Biochemist: What surface of the target does this minibinder cover?

Structural biologist: The target is a nucleotidyl transferase of the AbiEii/AbiGii toxin family. The binder lies across exposed strands, neighbouring helices and charged loops, mainly using its first two helices. All structures and binding effects here come from computation, not measurement.

Biochemist: The target's sequence is: MQPIGEFLTGYRLKLANLQDFVLGIIYDKIDPTALLYGDTAIWRCYGGQRFSEDIDIYMRNNLLEEFINLLPKYGLKLTWRNNEFPSNVRIDNRDTSLLLESKEGNAESIIKPYFRVDGSPMTIGVLSPTELLTRKIEAYNGRRLIRDIYDIYILTRFLDPNDYTVKTRLSGFLNDISEPFDEGILSSLIYSGNSNLNFSIMLEYIKRWLDEI

The starting binder is: VFDLLDDDYEFTDEDFFKVRKFFKDHGGDGFAEEIHRLFRENPDDPAALNKALKKLFRKFLKALRRLRR

Computed backbone of the complex, before any changes:
Amino acid sequence: MQPIGEFLTGYRLKLANLQDFVLGIIYDKIDPTALLYGDTAIWRCYGGQRFSEDIDIYMRNNLLEEFINLLPKYGLKLTWRNNEFPSNVRIDNRDTSLLLESKEGNAESIIKPYFRVDGSPMTIGVLSPTELLTRKIEAYNGRRLIRDIYDIYILTRFLDPNDYTVKTRLSGFLNDISEPFDEGILSSLIYSGNSNLNFSIMLEYIKRWLDEI
Amino acid sequence: VFDLLDDDYEFTDEDFFKVRKFFKDHGGDGFAEEIHRLFRENPDDPAALNKALKKLFRKFLKALRRLRR
């Protein structure tokens, strides 16, 4: 597979490099047990081919504070943070800004390579594909965005269609599924050359993968 | 609810977070990227930033109505 950096330019490349830098600090210096989740986990750890801007991570609040205190040492600046749970912070370098959401808590996780912009791996904790699937089903049911179907479609590569939990959750989801509000933007989200992917194609694939059609 | 449309309202960092999240949650990924770029390119001109953000927000609301009809 080609390095992610070959598909990114400008703003997206600058932000992806900042993600690598920030996660590198967290996992090397602060919390090697942190758990990446959300869209960036699917992109970097599960072979997704759509750009994602934000970091969503499980880490302890005291370690988040330690990370924030270290930012100036690495030429980074905290430029905003909220006063609510979950914690959200904005981290700047010279080129761009990154939003990071941090929670405390537990979720089913596995160890996977995170692929940097240059293609080099970093071994990290990430939510399991079953846990990410569950969250993407909930997200789609709440907002009906094409990117959530794309992420479910990508996650099937790491799931067993015969697993009872997977089959039960996806069968229920597919039985009541409605069309996305935003199908037309899918081609602008995916950078790796498949201009023919759409809702119908992905839905049919997932149904066949489950042996339901 | 849309106090951001008032000509004299000045965007805060909290508004940036909330508006960007709203765009991403409603299929406005490209709009969210544009907000991010505007904050980085116009950090010292709040009036110009505010005007550009209001224009972008109006454009997105129009697009959203077409999607949700």

Each mutant is compared with the parent, the best design so far. What comes of swapping R to Y at position 20, G to E at 30 and H to N at 36?

Structural biologist: A large predicted loss. In the parent, helix 1's R20 forms salt bridges with the target's E53 and D54. On helix 2, G30 has no steady partner, while H36 hydrogen-bonds to the target's Y11, T96 and S97. Losing arginine's charge may matter, but the mutant has no reliable pose to show it.

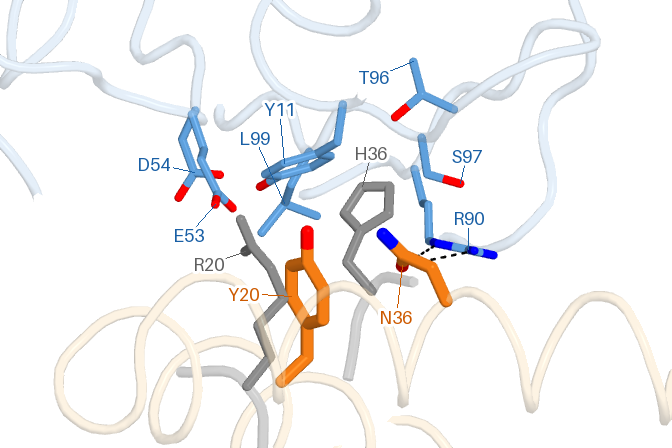
H to N at 36 and R to Y at 20 near the target's Y11, E53, D54 and S97, with old side chains gray, new ones orange and target residues blue. In every panel, a dashed line is a polar contact in that particular model; the text goes by what most predictions agree on, which may be fewer bonds.

Biochemist: What about D to Q at position 25 with A to L at 32?

Structural biologist: That is predicted to diminish binding sharply. D25, on helix 1, pairs with the target's R143, and A32, on helix 2, just grazes the target's E53. Glutamine gives up the charge and leucine puts greasy bulk beside an acid. Either could hurt, but the mutant's placement is uncertain.

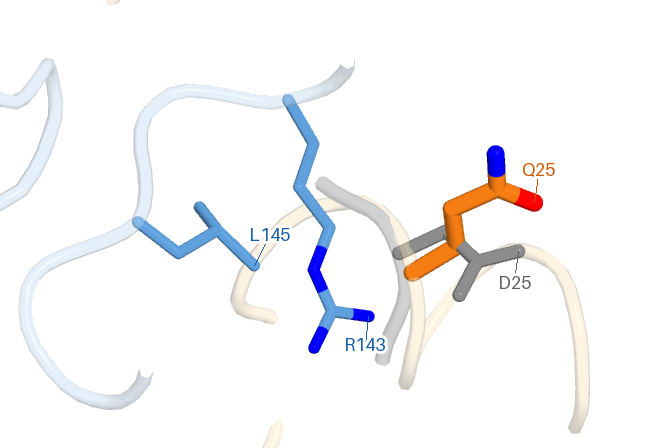
D to Q at 25, with the target's R143 and L145.

Biochemist: And E to D at position 14, R to Y at 20 and H to N at 36?

Structural biologist: This is a poorer predicted binder. Helix 1's E14 only brushes the target's W80, so the contacts at stake are mostly those of binder R20 and H36. With no trustworthy pose, I can't divide the blame.

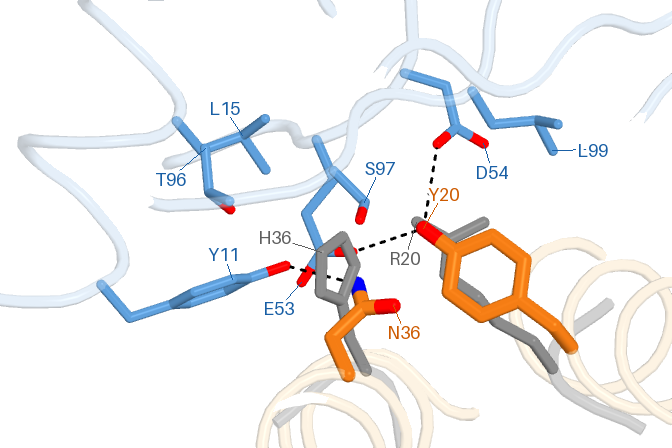
R to Y at 20 and H to N at 36, with the target's Y11, E53, D54 and S97.

Biochemist: Suppose it's E to D at position 14, E to L at 33 and H to N at 36?

Structural biologist: Predicted binding is essentially unchanged, so the parent stays. Binder D14 hydrogen-bonds to the target's W80. On helix 2, E33 pairs with the target's R12 but sits near the like-charged E53; leucine gives up both attraction and repulsion, and rests against Y11 and E53. Binder N36 loses histidine's hydrogen bonds. These effects may cancel.

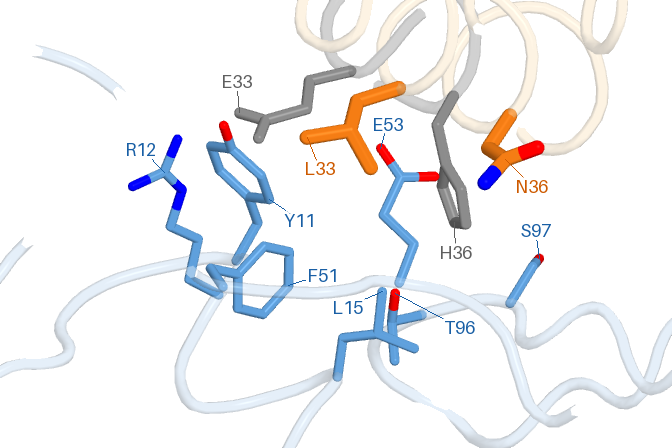
E to L at 33 and H to N at 36, with the target's Y11, R12, E53 and S97.

Biochemist: How about D to L at position 13, R to N at 20 and A to D at 32?

Structural biologist: The predicted loss is large, and no dependable pose emerges. In the parent, helix 1's D13 lies against the target's W80 and pairs with R90. The swaps remove that charge and binder R20's, and place an acid near the target's E53, so poorer charge matching is a plausible cause.

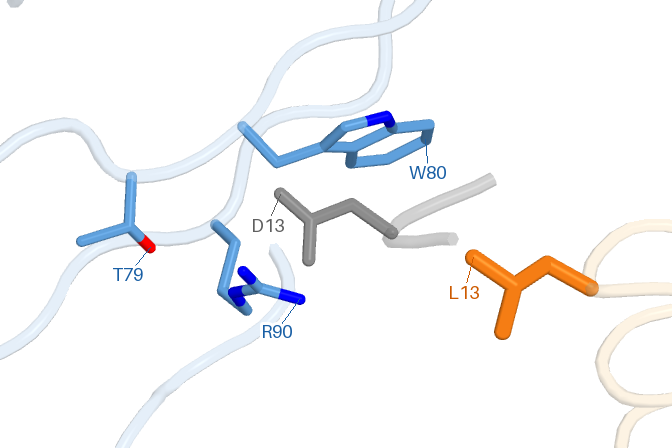
D to L at 13 near the target's W80 and R90, with the mutant laid onto the parent's pose.

Biochemist: What of A to S at position 32, F to S at 39 and R to V at 40?

Structural biologist: Those helix 2 swaps are predicted to boost binding, and the mutant becomes the parent. Serine at 32 adds a small hydroxyl that hydrogen-bonds to the target's E53. Position 39 has no steady contact before or after. Valine at 40 gives up arginine's salt bridge to the target's D92 and its backbone bonds to N93 and R94. Elsewhere, binder L67 settles against the target's D182. The serine bond may help, but no swap is isolated.

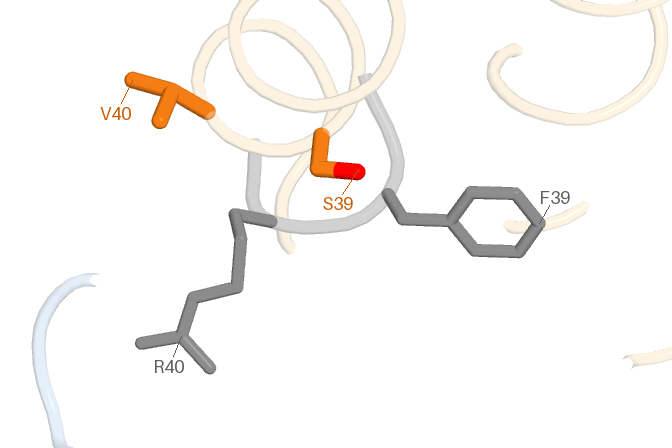
R to V at 40 and F to S at 39, with the parent laid onto the mutant's pose and no target residue close enough to draw.

Biochemist: What follows from R to K at position 20, S to L at 32 and E to S at 33?

Structural biologist: A far poorer predicted binder, with no settled pose. Lysine keeps the charge facing the target's E53 and D54, but lacks arginine's broad hydrogen-bonding head. Leucine can't make serine's bond to E53, and serine at 33 can't form glutamate's salt bridge to the target's R12. Any of these could contribute.

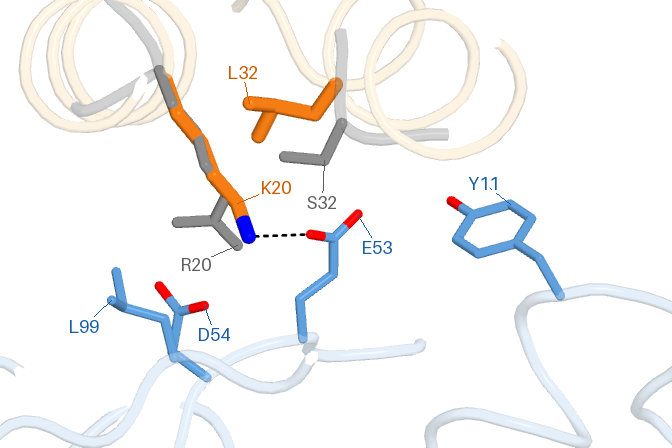
R to K at 20 and S to L at 32, with the target's Y11, E53, D54 and L99.

Biochemist: And G to E at position 30 with P to R at 43?

Structural biologist: That gives a predicted gain, and both swaps carry forward. Neither old residue has a steady partner. Binder E30 now hydrogen-bonds to the target's S188, and may also suit a helix better than glycine. R43, in the loop after helix 2, pairs with the target's D92 and bonds to the N93 backbone, recovering much of what arginine did from position 40.

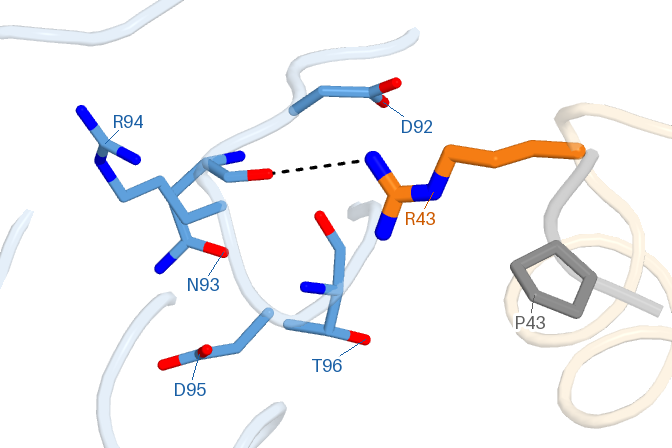
P to R at 43 near the target's D92, N93 and R94, with the parent laid onto the mutant's pose.

Biochemist: What happens with V to I at position 1, E to L at 33 and H to N at 36?

Structural biologist: Together they are predicted to boost binding, making this the parent. Position 1, at the binder's tip, has no steady contact either way. Leucine at 33 loses the salt bridge to the target's R12 but extends its packing from Y11 and R12 to F51 and E53, suggesting a patch that suits a nonpolar side chain. Asparagine at 36 keeps histidine's hydrogen bonds to the target's Y11, E53 and S97 backbone. The same swaps at 33 and 36 gave no predicted gain alongside D14 in the starting binder, so context appears to matter.

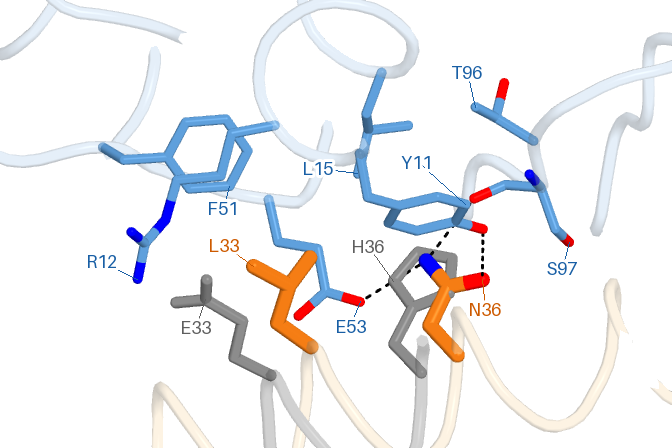
H to N at 36 and E to L at 33, with the target's Y11, R12, F51, E53 and S97.

Biochemist: How about F to L at position 16, F to V at 17 and N to H at 36?

Structural biologist: Predicted binding is greatly diminished. On helix 1, leucine loses F16's contact with the target's R90. F17 spreads over the target's W80, N88 and L99, whereas valine misses N88. Histidine at 36 lacks asparagine's bonds to the target's Y11 and E53. Earlier parents accommodate histidine, so I suspect the lost rings, which can cover a strand surface broadly.

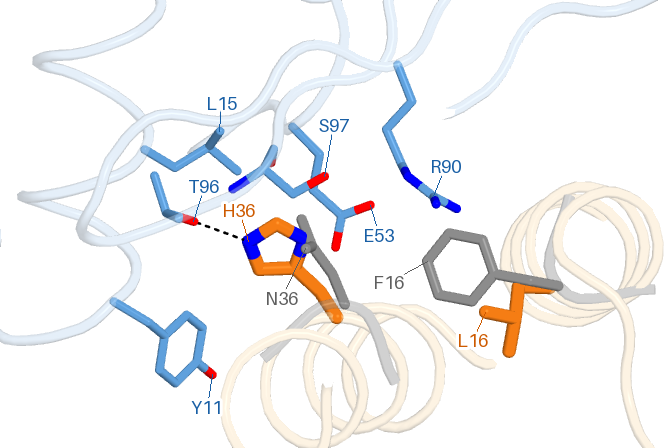
N to H at 36 and F to L at 16, with the target's Y11, E53, R90 and S97.

Biochemist: What about F to Y at position 16, D to L at 29 and L to Q at 67?

Structural biologist: The result is a predicted loss. Tyrosine still lies against the target's R90, and glutamine, on helix 3, still touches D182 while adding F181. The clearest change is on helix 2, where leucine keeps D29's contact with the target's L189 but forfeits its salt bridge to R147. That is my likeliest explanation, though binder N36 also loses its bond to the target's E53.

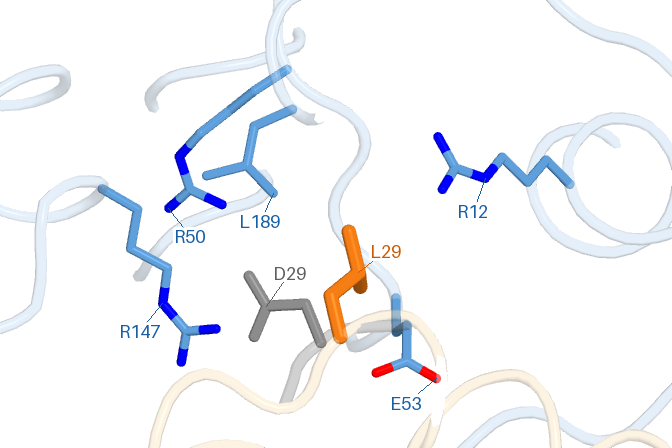
D to L at 29, with the target's E53, R147 and L189.

Biochemist: And T to D at position 12, R to Y at 20 and H to N at 26?

Structural biologist: This mutant is a poorer predicted binder. Position 12, in a loop, has no steady partner, and 26, on helix 1, skims the target's L145 with either residue. Tyrosine at 20 hydrogen-bonds to the target's E53 and D54, but without arginine's salt bridges, and binder N36 loses bonds to the target's Y11 and S97. Every mutant replacing R20 is a predicted loss, which suggests these acids favor arginine, although other swaps always come along.

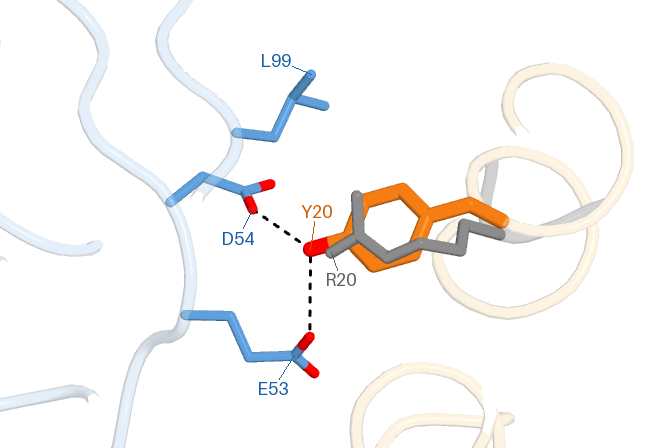
R to Y at 20, with the target's E53, D54 and L99.

Biochemist: What comes of F to H at position 17, K to E at 24 and D to S at 29?

Structural biologist: A large predicted loss. In the parent, helix 1's K24 pairs with the target's D54, so glutamate would set acid against acid. Serine drops the charge facing the target's R147, and histidine offers W80 and L99 a more polar ring. These remain inferences, since the mutant can't be placed reliably.

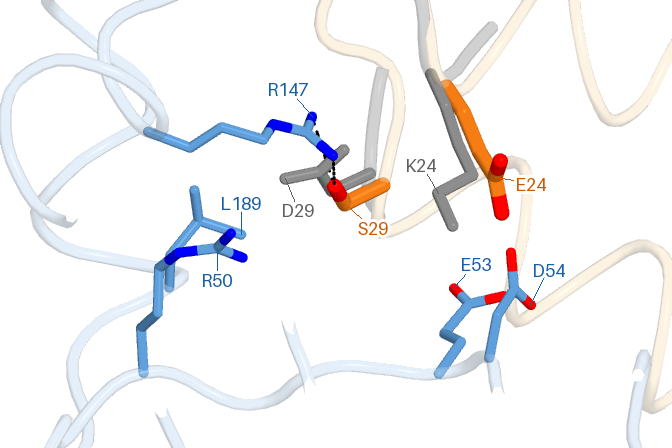
D to S at 29 and K to E at 24, with the target's E53, D54, R147 and L189.

Biochemist: Suppose it's S to R at position 32, N to G at 36 and R to Q at 43?

Structural biologist: That is predicted to diminish binding greatly. Arginine at 32 trades serine's hydrogen bond for salt bridges to the target's E53 and D54. But glycine at 36 sheds asparagine's hydrogen bonds and may loosen the helix, while glutamine at 43 loses the target's D92 and only grazes R94. The new bridges apparently can't compensate.

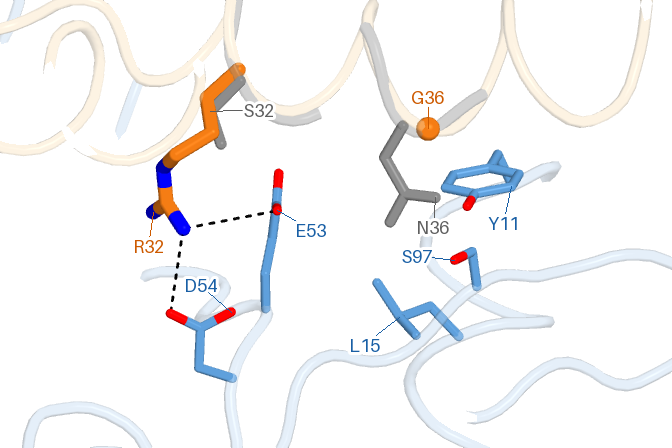
N to G at 36 and S to R at 32, with the target's Y11, E53, D54 and S97.

Biochemist: And H to F at position 26 with R to Y at 43?

Structural biologist: This is a much poorer predicted binder, and its pose is uncertain. In the parent, H26 hardly reaches the target's L145, whereas R43 engages D92 and the N93 and R94 backbone. Tyrosine can't supply that charge, a plausible cause, though the phenylalanine may contribute.

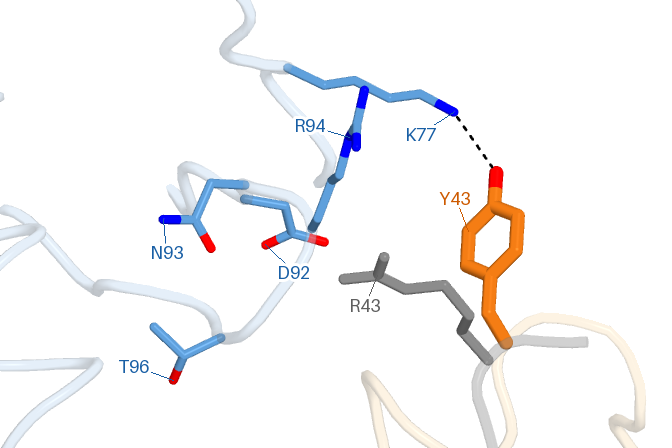
R to Y at 43, with the target's D92, N93 and R94.

Biochemist: Which design comes out best overall?

Structural biologist: The parent carrying I1, E30, S32, L33, N36, S39, V40 and R43. It is a far better predicted binder than the start, with a confidently modelled interface. Its sequence is: IFDLLDDDYEFTDEDFFKVRKFFKDHGGDEFSLEINRLSVENRDDPAALNKALKKLFRKFLKALRRLRR

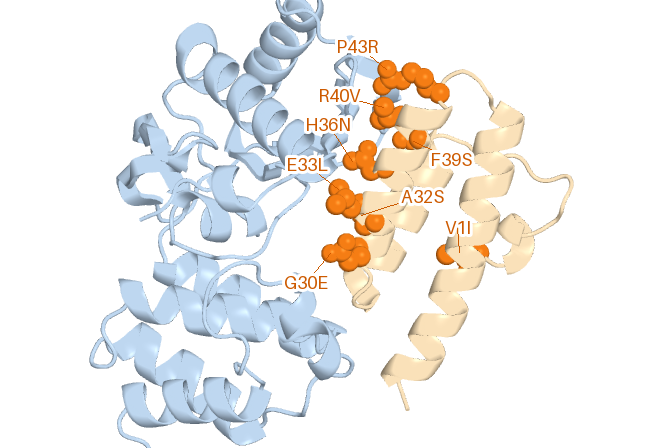
The whole final complex, with the target pale blue, the binder pale orange and side chains that differ from the start as orange spheres.

Biochemist: So what does this target want from a binder?

Structural biologist: On helix 1, the predictions favor aromatic rings at 16 and 17 against the target's R90, W80, N88 and L99. They favor arginine at 20 and lysine at 24 facing the target's acidic E53 and D54 loop, and aspartates at 25 and 29 for its R143 and R147.

Along helix 2, they favor glutamate at 30, which pairs with the target's R12 in the final model, and serine at 32 for E53. Leucine at 33 suits the target's Y11 and F51, and asparagine at 36 supplies hydrogen bonds to Y11, E53 and S97. Beyond the helix, arginine at 43 reaches the target's D92 loop.

They argue against removing or reversing those charges, shrinking the rings, leucine at 32 and glycine at 36. Because the swaps always come in groups, each single preference remains an inference.